The target here is a putative pentatricopeptide protein from Rosa chinensis, and the sequence may be just one domain of it. Pentatricopeptide repeat proteins are built from stacked helical repeats and typically bind RNA.

Target sequence: MIVLWSCSISPSKYWNQPSMTVINRLLFAFGQCKETDNAIWIFAQVKDRNFALDLYTYNTVFEILGRAGRTGEMLGLFGEMKEAGIDPDLVSYNTVINHVRKFGEVDMCLFYFKEMCEKGVQRDLLTYTAVIDGLGRSGNIEESLRFFD

The starting point is a 94-residue minibinder.

Starting binder: DDDDDDDDDDAAVALTREESRNVRGYISALLDALEEAMQRAALLAAAGDDDEEEEEAFDLEEFFELFDPDNFEGLSDPAKRVIRRAFRLARRQQ

Predicted starting complex, target first:
Amino acid sequence: MIVLWSCSISPSKYWNQPSMTVINRLLFAFGQCKETDNAIWIFAQVKDRNFALDLYTYNTVFEILGRAGRTGEMLGLFGEMKEAGIDPDLVSYNTVINHVRKFGEVDMCLFYFKEMCEKGVQRDLLTYTAVIDGLGRSGNIEESLRFFD
Amino acid sequence: DDDDDDDDDDAAVALTREESRNVRGYISALLDALEEAMQRAALLAAAGDDDEEEEEAFDLEEFFELFDPDNFEGLSDPAKRVIRRAFRLARRQQ
Repeated sequence: MIVLWSCSISPSKYWNQPSMTVINRLLFAFGQCKETDNAIWIFAQVKDRNFALDLYTYNTVFEILGRAGRTGEMLGLFGEMKEAGIDPDLVSYNTVINHVRKFGEVDMCLFYFKEMCEKGVQRDLLTYTAVIDGLGRSGNIEESLRFFD
Repeated sequence: DDDDDDDDDDAAVALTREESRNVRGYISALLDALEEAMQRAALLAAAGDDDEEEEEAFDLEEFFELFDPDNFEGLSDPAKRVIRRAFRLARRQQ
């Protein structure tokens, strides 16, 4: 089957883009199927090959890792994305902040919120809600109230 | 049977170690094919004999049809079910 597939579809300069579209959709799909270990395994395989990872790839894996409680790996990967020259966007920051708040790590929530502001990434309702919830969980009521204004 | 999708949707049923290995083997072969095709496209472009204007553009729906898990007799029914569900979700992500 695989050999026939390769013979049936001629290579072209568009193959890199379709390849990553397929990969990104598969990562998302396995994450949604609650096949977390398989999704993380797929990402590891993709990293070891010659595929050009993009922002969507990283954001998908951040969500998968965060949902699995593998926050340290998620934050490490966030750093790797920046080192690769891919700038985090609103989805990147909201995903990271959302998952770090669940573990009561308010300093981390504030760190990424401030980074987001410094980089000029526009915050939305989800951003503020996650930070305020993180502050409330840590008992920092005064800081929570500042975000209402 | 598609009518049993509710059980798969309502609860994630963990694959056995053998079934997971089966899924991974399939996905690895798929990644190999994608990487090979990408490398061949790069080689043709570098050689300057690429007739891209004469070739069909990559079609994602055609890709998912060619890699339909039902075409692979070496996949167990649970592995096919997981891959088929993942492919349905991947196709609807647009």

Everything below, poses and outcomes alike, is computed from predicted structures, and no experiment backs any of it.

In the starting pose, the binder's long first helix does most of the work. Its Val23, Ile27, Leu30, Leu31 and Leu34 lie against a greasy strip of the target that includes Ile23, Leu26, Phe30, Trp41, Ile42 and Val46. Polar contacts run alongside: binder Arg24 hydrogen-bonds to target Asn38 and packs on Trp41, while binder Asp32 and Glu35 form salt bridges with target Arg49. Further along the helix, binder Ala37, Met38 and Ala41 sit near target Trp15, Asn16 and Phe51. The binder's last helix adds contacts around target Arg25, Ala29 and Cys33. The Asp-rich N-terminal tail mostly hangs free.

The first candidate carries one mutation, S20T, at the start of the first helix. What happens to predicted binding with S20T is that it goes up. Ser20 hydrogen-bonds to target Asn38; Thr20 loses that bond and only grazes the same residue. The contacts therefore don't explain the gain. Thr20 is carried forward.

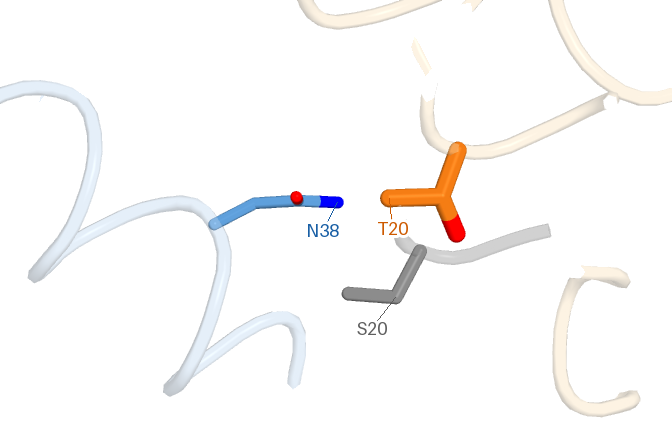
Close-up of S20T, with target Asn38 drawn. Dashes in these pictures mark polar contacts in a single prediction; the text goes by what most predictions agree on, which may be fewer bonds.

The next candidate pairs R24Y on the first helix with F87T on the last. Together, R24Y and F87T are a large predicted loss for binding. Before the change, Arg24 holds target Asn38 and packs on Trp41, and Phe87 packs on target Leu26. Afterwards the model can't settle on a placement for the binder, so there are no new contacts worth reading. Losing a charged, hydrogen-bonding side chain and a large aromatic one may both matter, but the pair can't be split. The best design so far stays as it was.

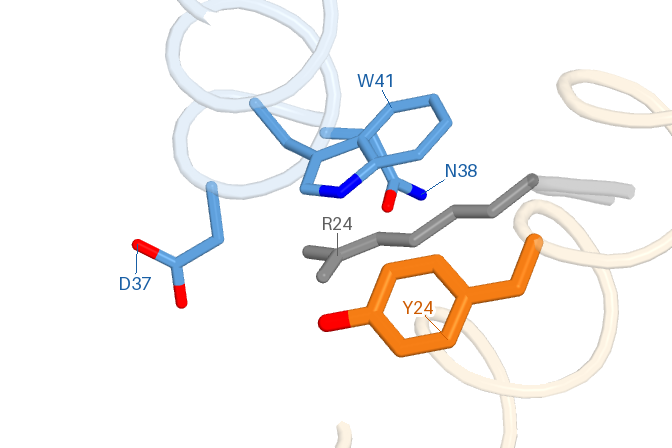
Close-up of R24Y, laid onto the earlier design's pose, with target Asp37, Asn38 and Trp41 drawn.

Now R24K with M38V, both on the first helix. Judged against the best design so far, the pair confers much weaker predicted binding to the target. Lys24 keeps the packing on target Trp41 but not the hydrogen bond to Asn38. Met38 packs on target Ser19 and Phe51, whereas Val38 makes only glancing contact there and with Trp15 and Asn16. The shorter Val probably fills this pocket less well, though the share of blame between the two is unknown. Neither is kept.

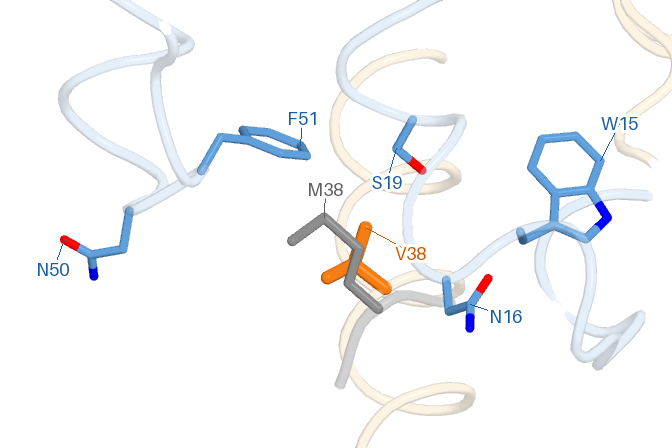
Close-up of M38V, with target Trp15, Asn16, Ser19, Asn50 and Phe51 drawn.

Another pair: S28T in the middle of the first helix and V82I on the last. The outcome of S28T plus V82I is a predicted gain in binding to the target. Ser28 gives up a hydrogen bond to target Arg49, and Thr28 merely brushes Arg49 and Trp41. Val82 packs on target Glu35, while Ile82 packs on Ala29, Phe30 and Cys33. The pose shifts too, and binder Leu15 now packs on target Glu35 and hydrogen-bonds to it through its backbone. A likely contributor is the larger hydrophobic Ile meeting a mostly nonpolar patch, but the two mutations aren't separated. Both are carried forward, alongside Thr20.

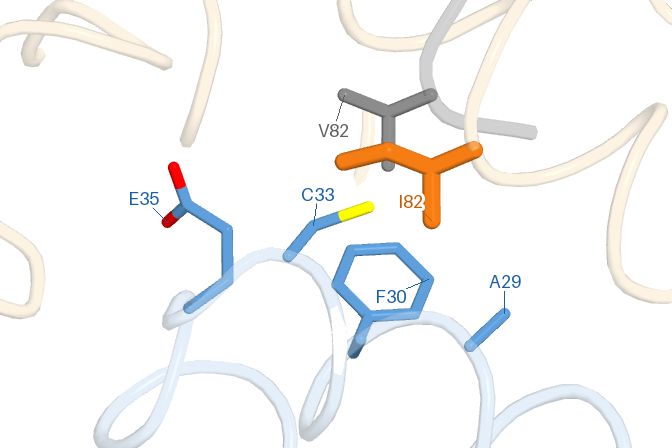
Close-up of V82I, with the old binder laid onto the new pose and target Ala29, Phe30, Cys33 and Glu35 drawn.

D8N in the N-terminal tail comes together with E35Q on the first helix. Introduce D8N and E35Q and what you get is a steep predicted decline in binding. Residue 8 has no steady target contact either way. Glu35 has a salt bridge with target Arg49 and a hydrogen bond to the backbone of Asn50; Gln35 still hydrogen-bonds to Arg49, side chain and backbone, but carries no charge. Losing the charge attraction is a plausible part of the drop. The Leu15 contacts with target Glu35 also vanish as the pose shifts. The best design so far is unchanged.

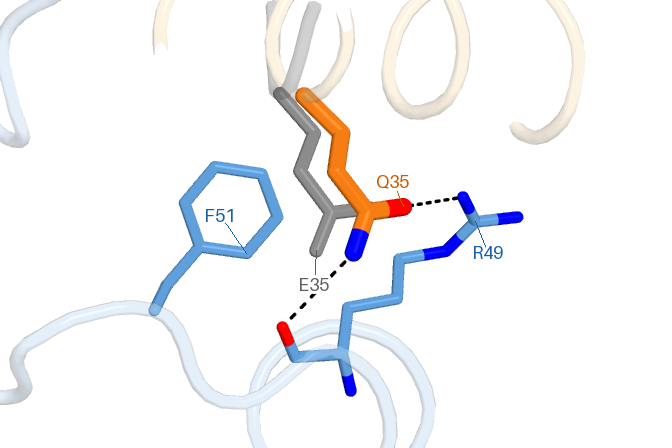
Close-up of E35Q, with the old binder laid onto the new pose and target Arg49 and Phe51 drawn.

D8E then gets a candidate to itself. What happens to predicted binding with D8E is that it stays about where it was. Asp8 touches nothing on the target steadily, and neither does Glu8. The negative charge is also preserved, so little change is unsurprising, even though the pose moves somewhat. Asp8 stays.

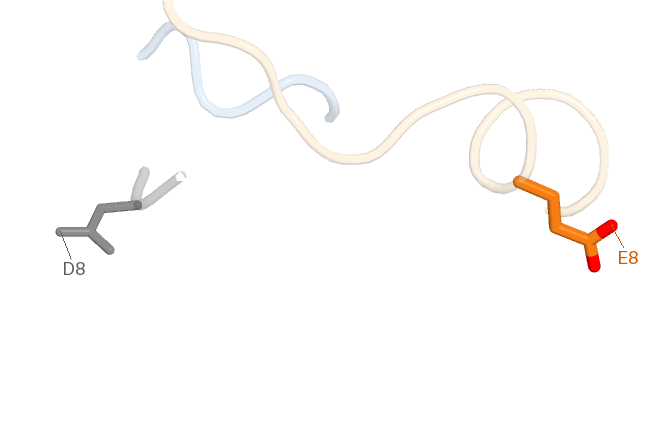
Close-up of D8E, with the old binder laid onto the new pose and no target residue near enough to draw.

Next up is T20A with M38L. This pair is a large loss for predicted binding. Thr20 has only a light contact with target Asn38, and Ala20 has none. Met38 packs on target Trp15, Asn16, Ser19 and Phe51, while Leu38 keeps just Asn16 and Phe51. Leu is as greasy as Met but shaped differently, so fit may matter here more than hydrophobicity. That remains a guess while T20A is in the mix. Thr20 and Met38 both stay.

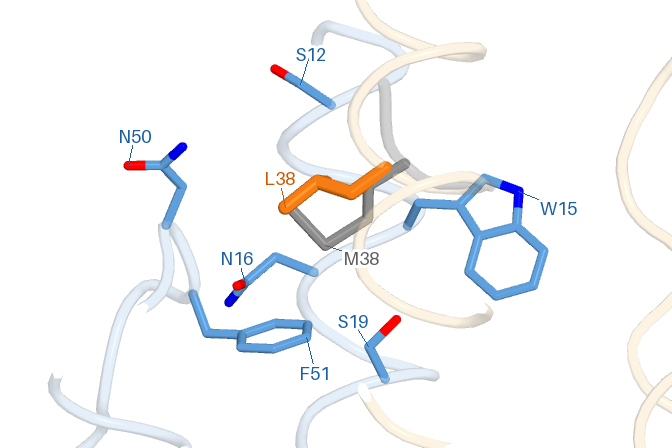
Close-up of M38L, with target Ser12, Trp15, Asn16, Ser19, Asn50 and Phe51 drawn.

R24L and A45F, near opposite ends of the first helix, come as a pair. Judged against the best design so far, they confer far weaker predicted binding to the target. Arg24 starts with its bond to target Asn38 and its packing on Trp41; Ala45 starts packed on target Pro11. The model gives no trustworthy placement for the double mutant, so its new contacts can't be read. Leu can't replace Arg's hydrogen bonding, which may be part of the problem. Neither mutation is kept.

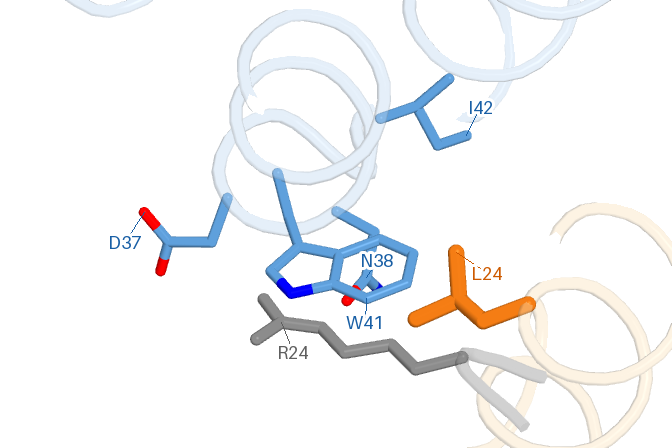
Close-up of R24L, with target Asp37, Asn38, Trp41 and Ile42 drawn.

D32E on the first helix is tried with L89F on the last. The outcome of D32E and L89F is a large predicted loss of binding to the target. Asp32 has a salt bridge with target Arg49, but Glu32 barely reaches it: same charge, longer side chain, poorer fit. Leu89 packs on target Arg25 and Phe28, and Phe89 moves over to Ala29, Gln32 and Cys33. The Leu15 contacts with target Glu35 go as well. Which mutation does the harm is open, and the best design so far holds.

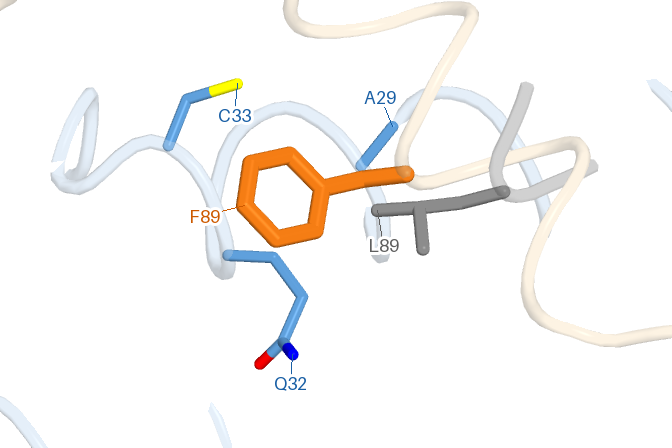
Close-up of L89F, with the old binder laid onto the new pose and target Ala29, Gln32 and Cys33 drawn.

A45T is a single mutation near the end of the first helix. Introduce A45T and what you get is a sharp predicted decline in binding. Ala45 packs on target Pro11, and Thr45 has no steady contact at all. A bulkier, more polar side chain may not suit this spot beside a proline. The pose shifts with it, and the backbone hydrogen bond from binder Leu15 to target Glu35 is lost. Ala45 stays.

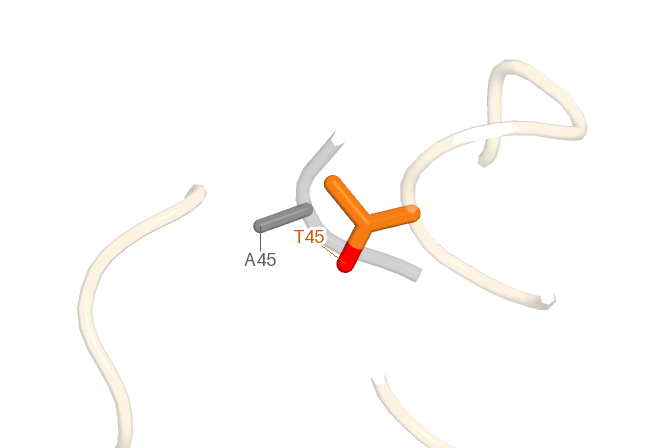
Close-up of A45T, with the old binder laid onto the new pose and no target residue near enough to draw.

R24E on the first helix joins A57F in a loop. What happens to predicted binding with this pair is that it goes down, by a lot. Glu24 still packs on target Trp41 but no longer bonds to Asn38, and the charge at this position is reversed. Ala57 has no steady target contact, and Phe57 gains only a faint one with Tyr14. Losing Arg's hydrogen bond is a reasonable suspect, though A57F isn't ruled out. Both are dropped.

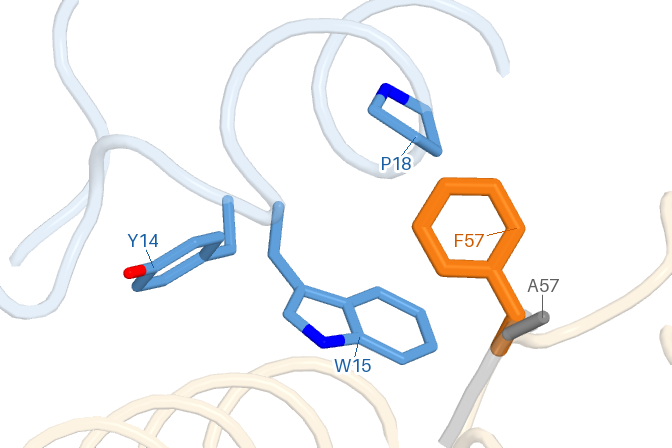
Close-up of A57F, with the old binder laid onto the new pose and target Tyr14, Trp15 and Pro18 drawn.

A86G is a lone mutation on the last helix. A86G is close to neutral for predicted binding. Ala86 packs on target Arg25 and Leu26; Gly86 only skims those two and Ala29. Nearby, binder Phe87 picks up packing on Leu26 while binder Ile27 loses it. That trade may be why so little changes. Ala86 remains in the best design so far.

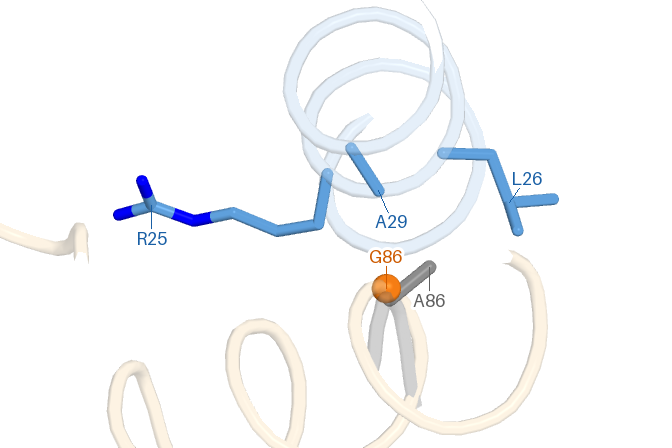
Close-up of A86G, with target Arg25, Leu26 and Ala29 drawn.

D8S in the tail is paired with E35Y on the first helix. Judged against the best design so far, D8S plus E35Y confers no real change in predicted binding to the target. Residue 8 again has no steady contact before or after. Tyr35 gives up Glu35's salt bridge with target Arg49 and its bond to the Asn50 backbone, but packs on both Arg49 and Phe51. The aromatic ring may make up in packing what is lost in charge, something Gln35 doesn't offer. Neither mutation is carried forward.

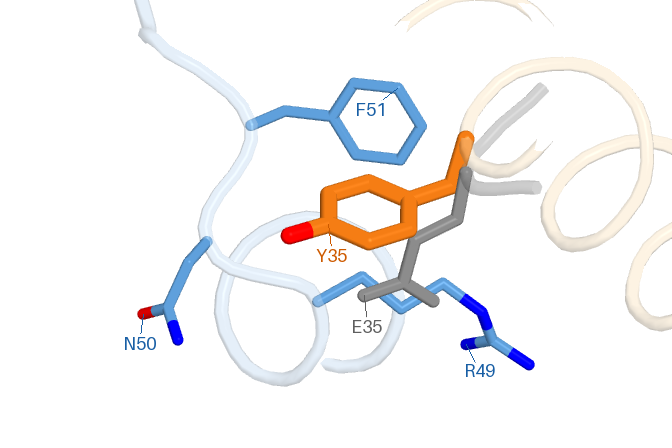
Close-up of E35Y, with target Arg49, Asn50 and Phe51 drawn.

Position 86 comes round again with A86W on its own. The outcome of A86W is a large predicted loss of binding to the target. On paper Trp86 has more contacts than Ala86: it packs on target Val22, Arg25, Leu26 and Ala29 and hydrogen-bonds to the Val22 backbone. But the pose shifts, and binder Met38 loses Trp15, Leu60 loses Pro18 and Phe64 loses Val22. The big ring probably crowds a tight spot. Ala86 stays.

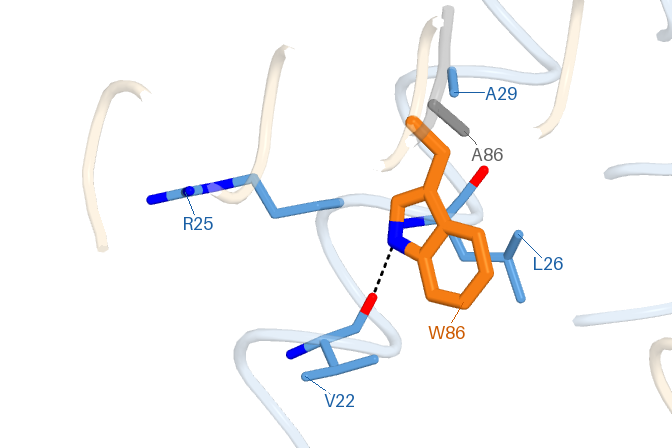
Close-up of A86W, with target Val22, Arg25, Leu26 and Ala29 drawn.

R24Y returns, this time with F63N on the third helix. Introduce R24Y and F63N and what you get is a severe predicted decline in binding. Arg24 has its usual contacts with target Asn38 and Trp41, while Phe63 has no steady target contact in the best design so far. The model again fails to place the double mutant reliably, so the contacts can't say why. Both positions keep their residues.

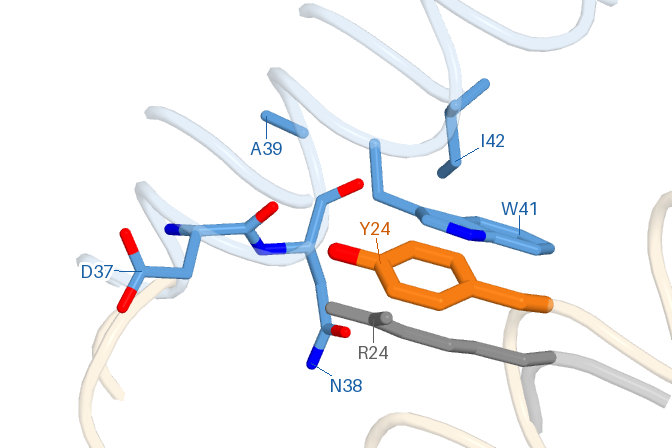
Close-up of R24Y, laid onto the earlier design's pose, with target Asp37, Asn38, Ala39, Trp41 and Ile42 drawn.

L15H, in the loop before the first helix, is combined with M38W. What happens to predicted binding with L15H and M38W is that it goes down. His15 still packs on target Glu35 and hydrogen-bonds to it. Trp38 holds on to target Trp15 and Asn16 but swaps Ser19 and Phe51 for Pro18 and Asn50. Trp is much bulkier than Met, which may be why neighbors such as binder Leu34 and Leu60 lose contacts. The pair isn't kept.

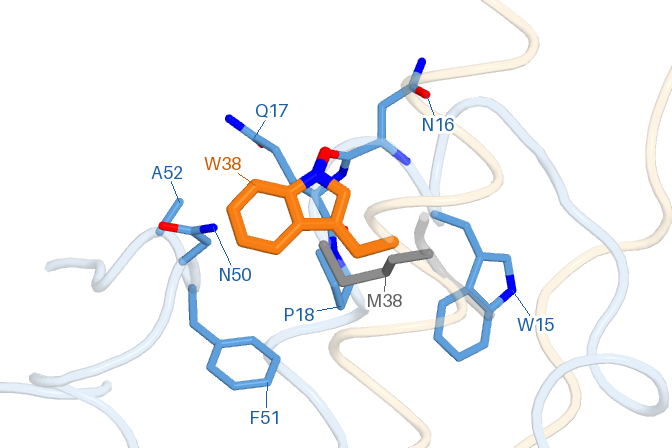
Close-up of M38W, with target Trp15, Asn16, Gln17, Pro18, Asn50, Phe51 and Ala52 drawn.

That leaves the start plus S20T, S28T and V82I as the best overall, with predicted binding far better than the starting design's.

Final binder: DDDDDDDDDDAAVALTREETRNVRGYITALLDALEEAMQRAALLAAAGDDDEEEEEAFDLEEFFELFDPDNFEGLSDPAKRIIRRAFRLARRQQ

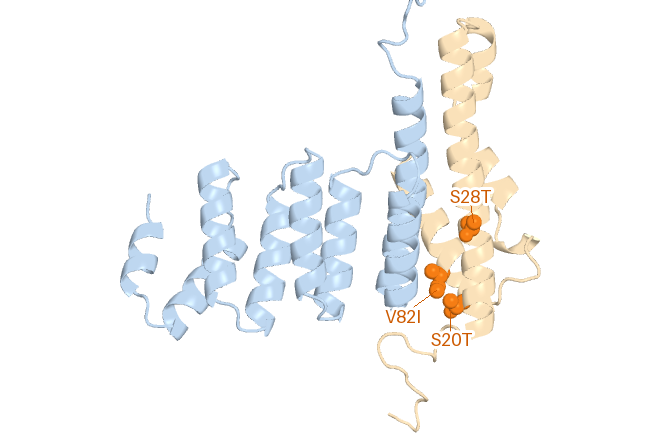
The whole final complex, with the target in pale blue, the binder in pale orange and the side chains that differ from the start as orange spheres.

So what does this target want from a binder? The predictions favor a first helix with a hydrophobic face (Val23, Ile27, Leu30, Leu31, Leu34) against the target's greasy strip, flanked by polar residues that reach Asn38 and Arg49.

Keep Arg at 24. Tyr, Lys, Leu and Glu all come with large predicted losses, though always alongside a second mutation. Keep Met at 38, near target Trp15 and Phe51: Val, Leu and Trp all fare worse, again only in pairs. At 35, Glu is a sound choice for Arg49; Tyr seems tolerated, while Gln looks risky, with the tail mutations beside them leaving some doubt. Asp32 is best left alone, since D32E was only seen in a losing pair.

Small residues matter where space looks tight. Ala45 shouldn't become Thr, and at 86 Ala or Gly is fine but Trp is not; those results come from single mutations. At 82, Ile against target Ala29, Phe30 and Cys33 looks favorable, with the credit shared with Thr28. Thr at 20 is favored on its own evidence, even though the contacts don't show why.

The broader thing to avoid is counting contacts one side chain at a time: Trp86 gains some locally and still loses overall, while Thr20 gives up a hydrogen bond and comes out ahead.